Scientist: The target is the periplasmic component of an ABC-type Fe3+-citrate transport system from Enterobacteriaceae.

Target sequence: MKKIISALGLLIATAGSAFATTYPLTIENCGYKETFTKAPERVVALGQNTVEILLLLGLQDKVVASAFWPTKVLPQLAEQNKKVKTLTVEIPTLESILAQNPDFVPAQLPLLLGPESKVAKREDLATVGVNSYMSPGMCATKKGVWRYVRQPPEALGYDLPL

Starting binder: GWEIEDPYVFFENYDDYLDFDKDLLYDILDEFDLENIDEFEVVHNGYKVKGTVIPDGNGYVWVIMRIINLKTGKRFVIVARVRKV

Structure prediction before any mutation:
Amino acid sequence: MKKIISALGLLIATAGSAFATTYPLTIENCGYKETFTKAPERVVALGQNTVEILLLLGLQDKVVASAFWPTKVLPQLAEQNKKVKTLTVEIPTLESILAQNPDFVPAQLPLLLGPESKVAKREDLATVGVNSYMSPGMCATKKGVWRYVRQPPEALGYDLPL
Amino acid sequence: GWEIEDPYVFFENYDDYLDFDKDLLYDILDEFDLENIDEFEVVHNGYKVKGTVIPDGNGYVWVIMRIINLKTGKRFVIVARVRKV
Repeated sequence: MKKIISALGLLIATAGSAFATTYPLTIENCGYKETFTKAPERVVALGQNTVEILLLLGLQDKVVASAFWPTKVLPQLAEQNKKVKTLTVEIPTLESILAQNPDFVPAQLPLLLGPESKVAKREDLATVGVNSYMSPGMCATKKGVWRYVRQPPEALGYDLPL
Repeated sequence: GWEIEDPYVFFENYDDYLDFDKDLLYDILDEFDLENIDEFEVVHNGYKVKGTVIPDGNGYVWVIMRIINLKTGKRFVIVARVRKV
């Protein structure tokens, strides 16, 4: 039984100090161990869902930049999103991400972050002291199983129907 | 054919998902040799499609399709990881 709420939501709540958190905090995400030595303070969020989740949680002040916007931001998040620099609506470069001096790079899709990504590899980010996070729904490919419809906006805080 | 993994569809408005034609992705995969192109643009069955292809290793590519339904003016984006099998 896998009833775990989105780890991204839990990490963000911890970073916001809504819950008392002891550092260092080590998590495993998509088979990769991440050790946070402090709450993230300079987030570069990759992928529209990831950005909109952070905005829904009221964490825009932590997000210094975003990239990869297939569609327009949800209208109810437009004011919050004005506080966040958009690097590009397309695929960002690693150089553009690192120029923002992030301490944390959460990402929506393996295209944006992962071992085969042309954008960012988790090991490369770690060598320069940057934590990363992949959407748990994208950790493993599911042969023969499709998720071909985007979830409704009110479900954006949960990439997966947990 | 093509093995399709983790297709992801982005809509500008929540209710637009009901106008989505799933066959469009299959039709594009039948028409283009995505292993050997970086981008494409086509009008197909009432849709204008602009695509970007990014290699991903092990025979996979990511295809990003920006789509306009020419009958309704509605826009959406498909992002899919695909491999020829």

All structures and binding outcomes here are computed, not measured.

Scientist: In F10Y/Y26D, the binder's strand residue F10 starts out against target P70 and Q108, and its helix residue Y26 against target W146. How does the mutant change binding?

Colleague: It leaves predicted binding as is, so the parent stays. Y10 touches target P70 and V149, while D26 has no lasting contact. The ring at 26 appears dispensable.

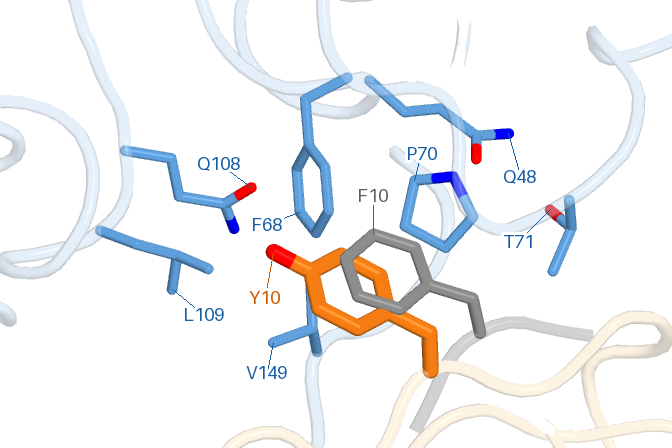
F10Y near target P70, Q108 and V149, with the old side chain gray, the new one orange and target residues blue. Here and below, any dashes link polar atoms that lie close in one sampled model; a bond that most other predictions lack is treated as absent in the text.

Scientist: Does F10Y alone, at that same P70 and Q108 site, weaken or strengthen binding?

Colleague: Neither; predicted binding is steady, and the parent stays. Y10 keeps both partners, reaches target V149 and hydrogen-bonds to Q108. The hydroxyl may only repay the cost of leaving water.

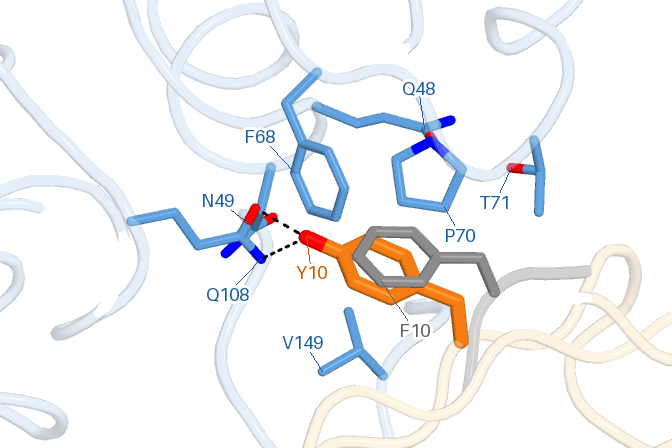
F10Y with target P70, Q108 and V149.

Scientist: The binder's loop residue D56 grazes target E116. Does D56R improve affinity?

Colleague: No, predicted affinity is steady, so it isn't kept. R56 forms a salt bridge with E116, but charge pairs often add little when water competes for them.

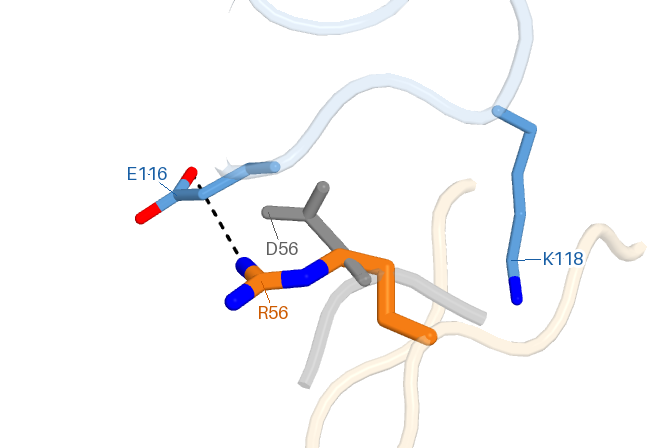
D56R with target E116 and K118.

Scientist: On the binder's strands, E5 rests on target T141, and R83 lies near the similarly charged target K143. Should E5Q/R83K bind worse than the parent?

Colleague: No, it should bind about the same, and the parent stays. Q5 hydrogen-bonds to T141, and K83 makes no consistent contact. Binder K22 loses its hydrogen bond to target Y148, so gains and losses may cancel.

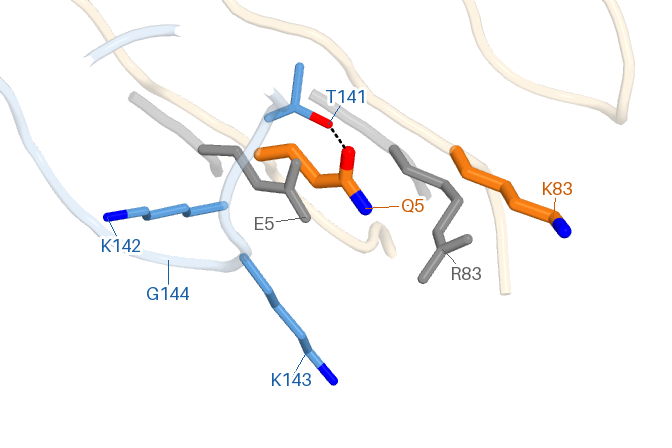
E5Q/R83K with target T141, K142 and K143.

Scientist: E5K reverses the charge beside target T141. What does that do to binding?

Colleague: Modelled binding is unchanged, so we keep the parent. K5 lies against target T141 and K143. Glutamate, glutamine and lysine all seem acceptable, suggesting that charge here matters little in this parent.

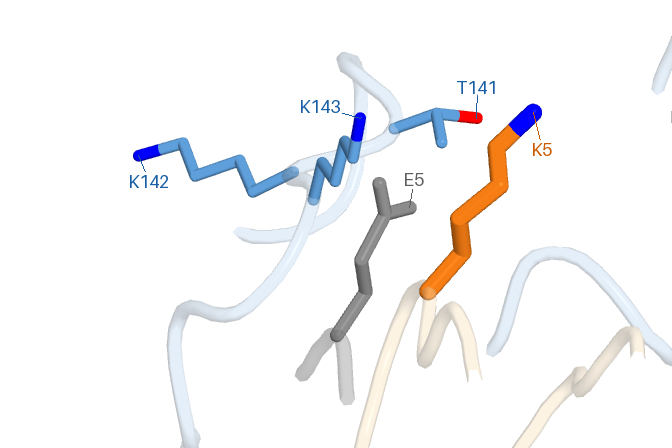
E5K with target T141, K142 and K143.

Scientist: Binder Y8, on the first strand, contacts target M138, and Y26 contacts target W146. Does Y8E/Y26W weaken or strengthen binding?

Colleague: It weakens predicted binding and is dropped. E8 sits among target L109, M138, R147 and V149, while W26 loses touch with the target. A carboxylate in that mostly nonpolar patch is plausibly costly, though either mutation could be responsible.

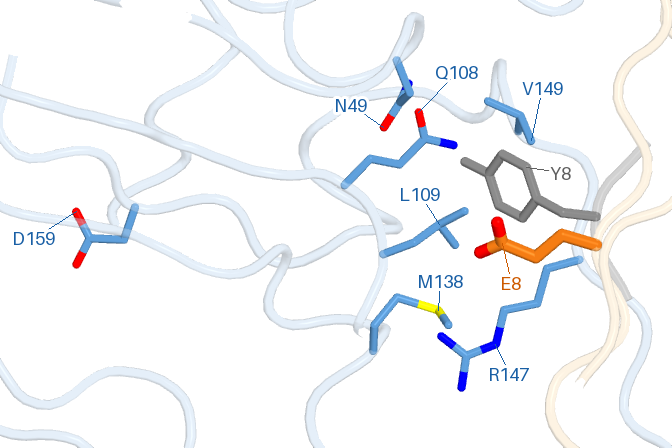
Y8E with target L109, M138, R147 and V149.

Scientist: Binder I4, on the same strand, has no regular target partner. Is affinity improved by I4L?

Colleague: No, computed affinity holds level, and the parent stays. L4 reaches target W146, but binder E5 leaves target T141, so this may just trade one contact for another.

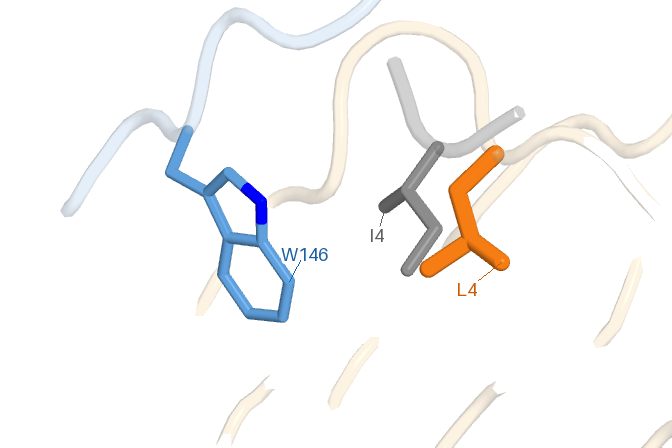
I4L with target W146.

Scientist: The binder's E3 brushes target K143, and its Y14, in the first helix, lies on target P152 and P153. Should E3N/Y14V bind worse?

Colleague: No, it is expected to match the parent, which stays. N3 has no stable contact and V14 only skims target R150. The proline contacts apparently contribute little, or a new salt bridge from binder D56 to target K118 compensates.

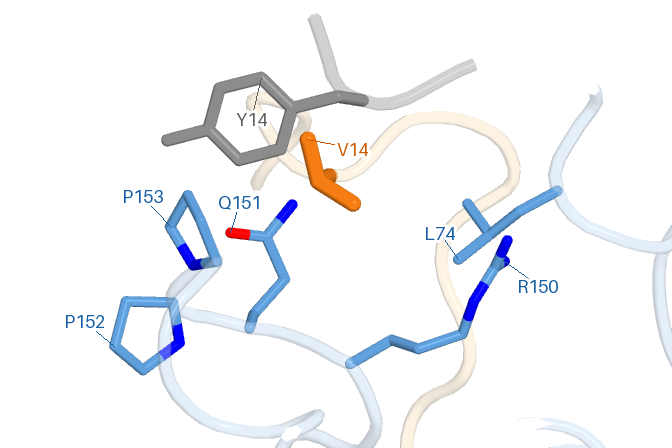
Y14V with target R150, Q151, P152 and P153.

Scientist: Binder L18, in that helix, has no persistent target contact, and P55, on the third strand, only just reaches target K118. How does L18K/P55F change binding?

Colleague: It boosts predicted binding and becomes the parent. The mutated residues' own contacts don't explain it: K18 stays clear and F55 hardly meets K118. Elsewhere, binder F11 gains a backbone hydrogen bond with target V149, and binder F11 and Y14 settle against target R150. The effect may be indirect, and neither mutation can be credited alone.

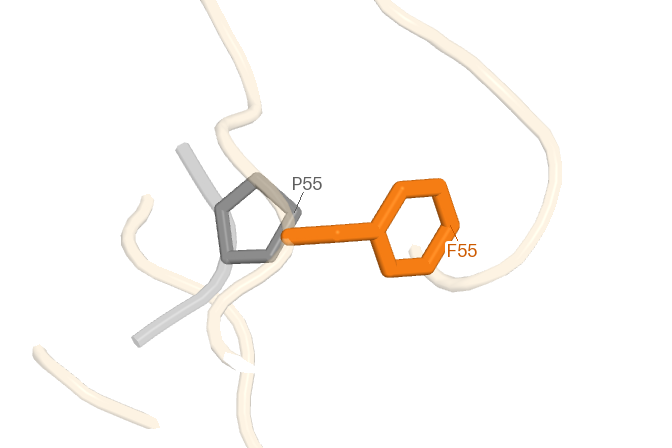
P55F, with no target residue close enough to be drawn.

Scientist: In this parent, the binder's helix residue Y17 leans on target Y148. Does Y17R weaken or strengthen binding?

Colleague: It strengthens predicted binding, so Y17R is carried forward. R17 still lies against Y148, and binder Y14 gains target Y148 and V149, although binder F11 gives up its recent gains. Arginine can pair its positive charge with an aromatic face, which may help, as may Y14's new seating.

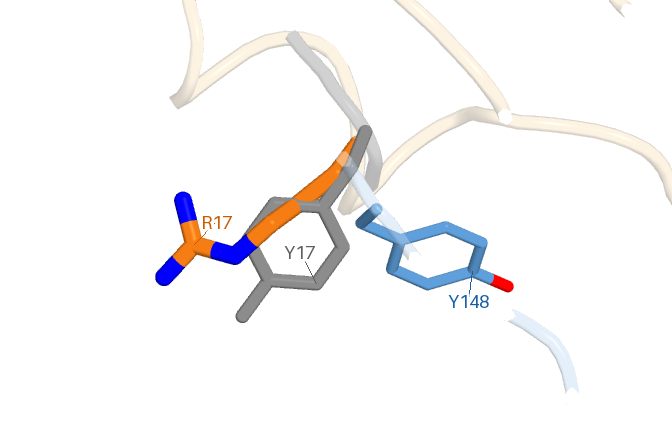
Y17R with target Y148.

Scientist: Binder R66, on the fourth strand, packs and forms a salt bridge with target E90, and hydrogen-bonds to the backbone of target W69, P70 and V89. Does R66K improve affinity?

Colleague: No, predicted affinity drops, and R66 stays. Lysine keeps only the salt bridge. Charge alone seems insufficient: arginine's broad guanidinium group can donate hydrogen bonds to several backbone carbonyls at once.

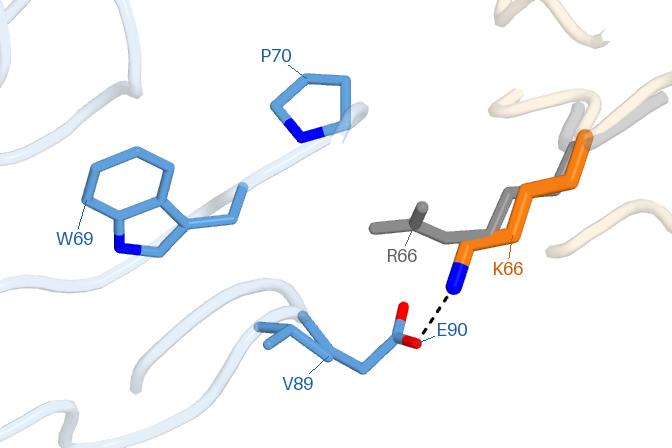
R66K with target W69, P70, V89 and E90.

Scientist: The binder's P7 touches target V145 and W146, and pairs backbone to backbone with target R147. Should P7S bind worse than the parent?

Colleague: No, it should bind better, and it becomes the parent. S7 keeps W146 and the R147 pairing. Binder E5 gains a salt bridge with target K143, and binder I78 meets W146, though the backbone pairing of binder I4 and D6 with the target is lost. Proline fits poorly in strands, so serine may let this one settle more comfortably.

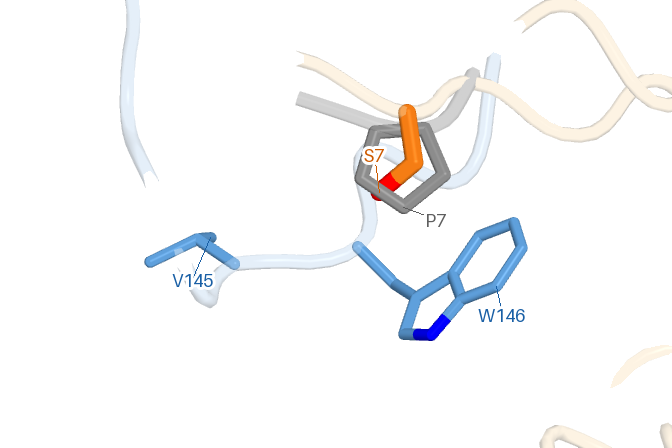
P7S with target V145 and W146.

Scientist: With S7 in place, R66 still holds target E90 and the backbone of W69, P70 and V89. What does R66K do now?

Colleague: It erodes predicted binding and is discarded. Again the salt bridge survives while the backbone hydrogen bonds vanish, reinforcing the inference that arginine's shape matters.

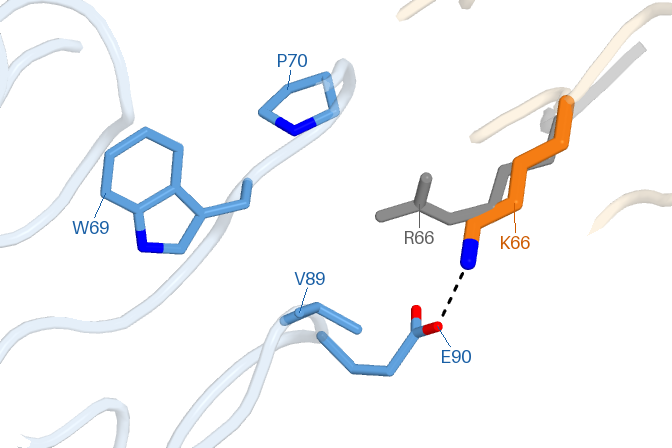
R66K in the S7 parent, with target W69, P70, V89 and E90.

Scientist: Binder E5 now touches target T141 and is salt-bridged to K143. Binder W62, on the fourth strand, covers target P110 and L111 and hydrogen-bonds to the E116 backbone. Does E5W/W62N weaken or strengthen binding?

Colleague: It greatly weakens predicted binding, so the parent stays. W5 lies along target T141, K142 and K143 without the salt bridge, and N62 retains only L111. Position 5 tolerated earlier changes, so I suspect the loss of W62's large nonpolar surface and hydrogen bond, but neither mutation is isolated.

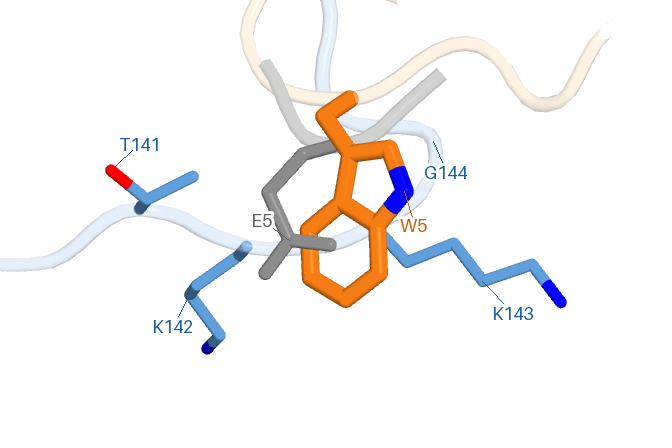
E5W with target T141, K142, K143 and G144.

Scientist: The binder's D6 contacts target T141, hydrogen-bonds to the K142 backbone and forms a salt bridge with R147. Its K22, in the second helix, rests on target W146. Does D6S/K22F improve affinity?

Colleague: No, modelled affinity falls, and the mutant is set aside. F22 touches both target W146 and Y148, but S6 merely grazes T141. Losing aspartate's polar links may outweigh the added packing, although F22 could also hurt, since binder F20 loses Y148.

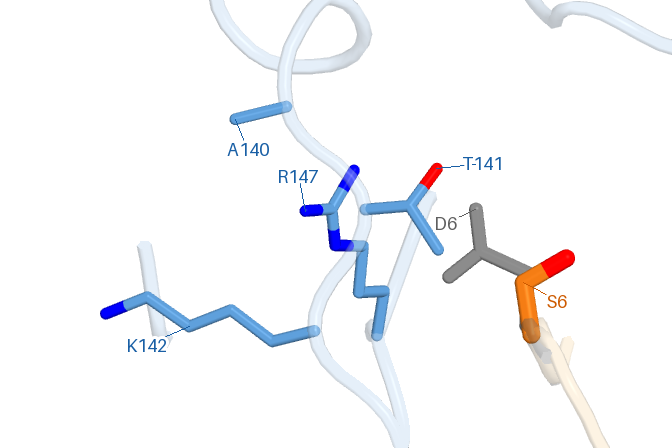
D6S with target T141, K142 and R147.

Scientist: Binder Y14 now spans target Y148, V149 and R150, hydrogen-bonding to R150, while G57, in a binder loop, brushes target K118. Should Y14I/G57Q bind worse?

Colleague: Yes, it should bind far worse than the parent, which stays. I14 scarcely reaches target R150 and Q151, and Q57 skims target P115. Valine at 14 was tolerated earlier, but the tyrosine has since found other partners and may matter more. Replacing glycine could also strain the loop.

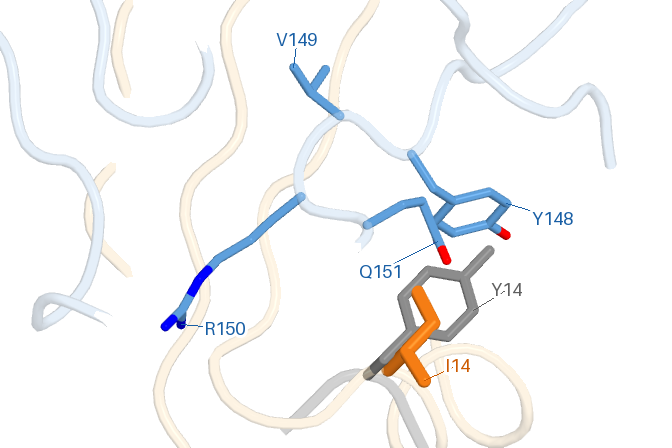
Y14I with target Y148, V149, R150 and Q151.

Scientist: On the binder's first strand, F11 sits against target Y148, and R66 has its links to target W69, P70, V89 and E90. How does F11R/R66I change binding?

Colleague: It sharply erodes predicted binding and isn't kept. R11 hardly touches Y148, and I66 has no lasting target contact. Isoleucine offers neither charge nor side-chain hydrogen bonds, which fits the R66K results, though losing F11's ring may contribute too.

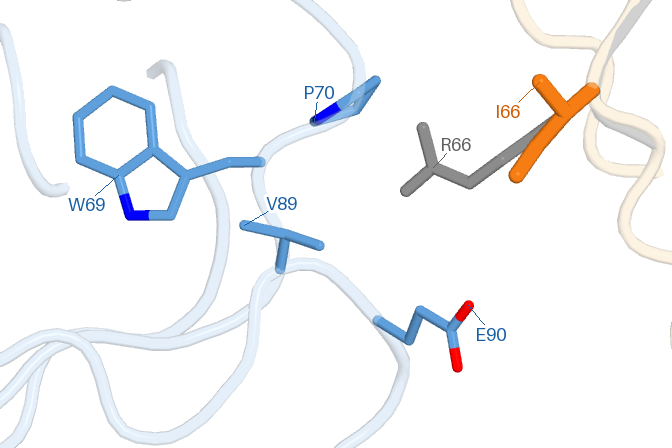
R66I with target W69, P70, V89 and E90.

Scientist: Which design is best overall?

Colleague: The one carrying P7S/Y17R/L18K/P55F. It is predicted to bind far better than the start, with a confidently modelled interface.

Final sequence: GWEIEDSYVFFENYDDRKDFDKDLLYDILDEFDLENIDEFEVVHNGYKVKGTVIFDGNGYVWVIMRIINLKTGKRFVIVARVRKV

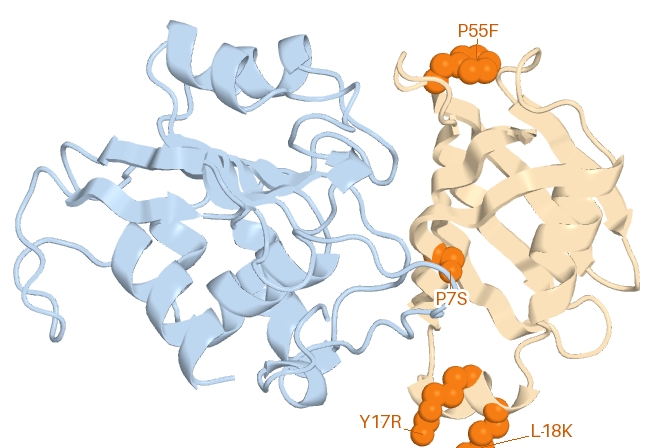
The final complex, with the target pale blue, the binder pale orange and side chains that differ from the start as orange spheres.

Scientist: What does this target want from a binder?

Colleague: The predictions favor a strand that pairs with the target's backbone at R147 and V149, through binder positions 7 and 9, with serine preferred over proline at 7. Around it, binder Y8 and F10 cover the nonpolar patch of target P70, L109, M138 and V149. Binder F11, Y14, R17 and F20 gather around target Y148, with arginine preferred over tyrosine at 17.

The clearest side-chain requirement is arginine at binder 66, reaching both target E90 and the nearby backbone. Paired mutations suggest, less firmly, keeping aspartate at 6 for target R147, tryptophan at 62 for target P110 and L111, aromatic rings at 8, 11 and 14, and glycine at 57. Binder K18 and F55 are favored as a pair, for unclear reasons.

The predictions argue against treating lysine as equivalent to arginine at 66, and probably against putting charged or small residues in place of well-seated rings. They also give no reason to chase isolated contacts: the extra hydrogen bond at binder 10 and salt bridge at 56 leave predicted binding where it was.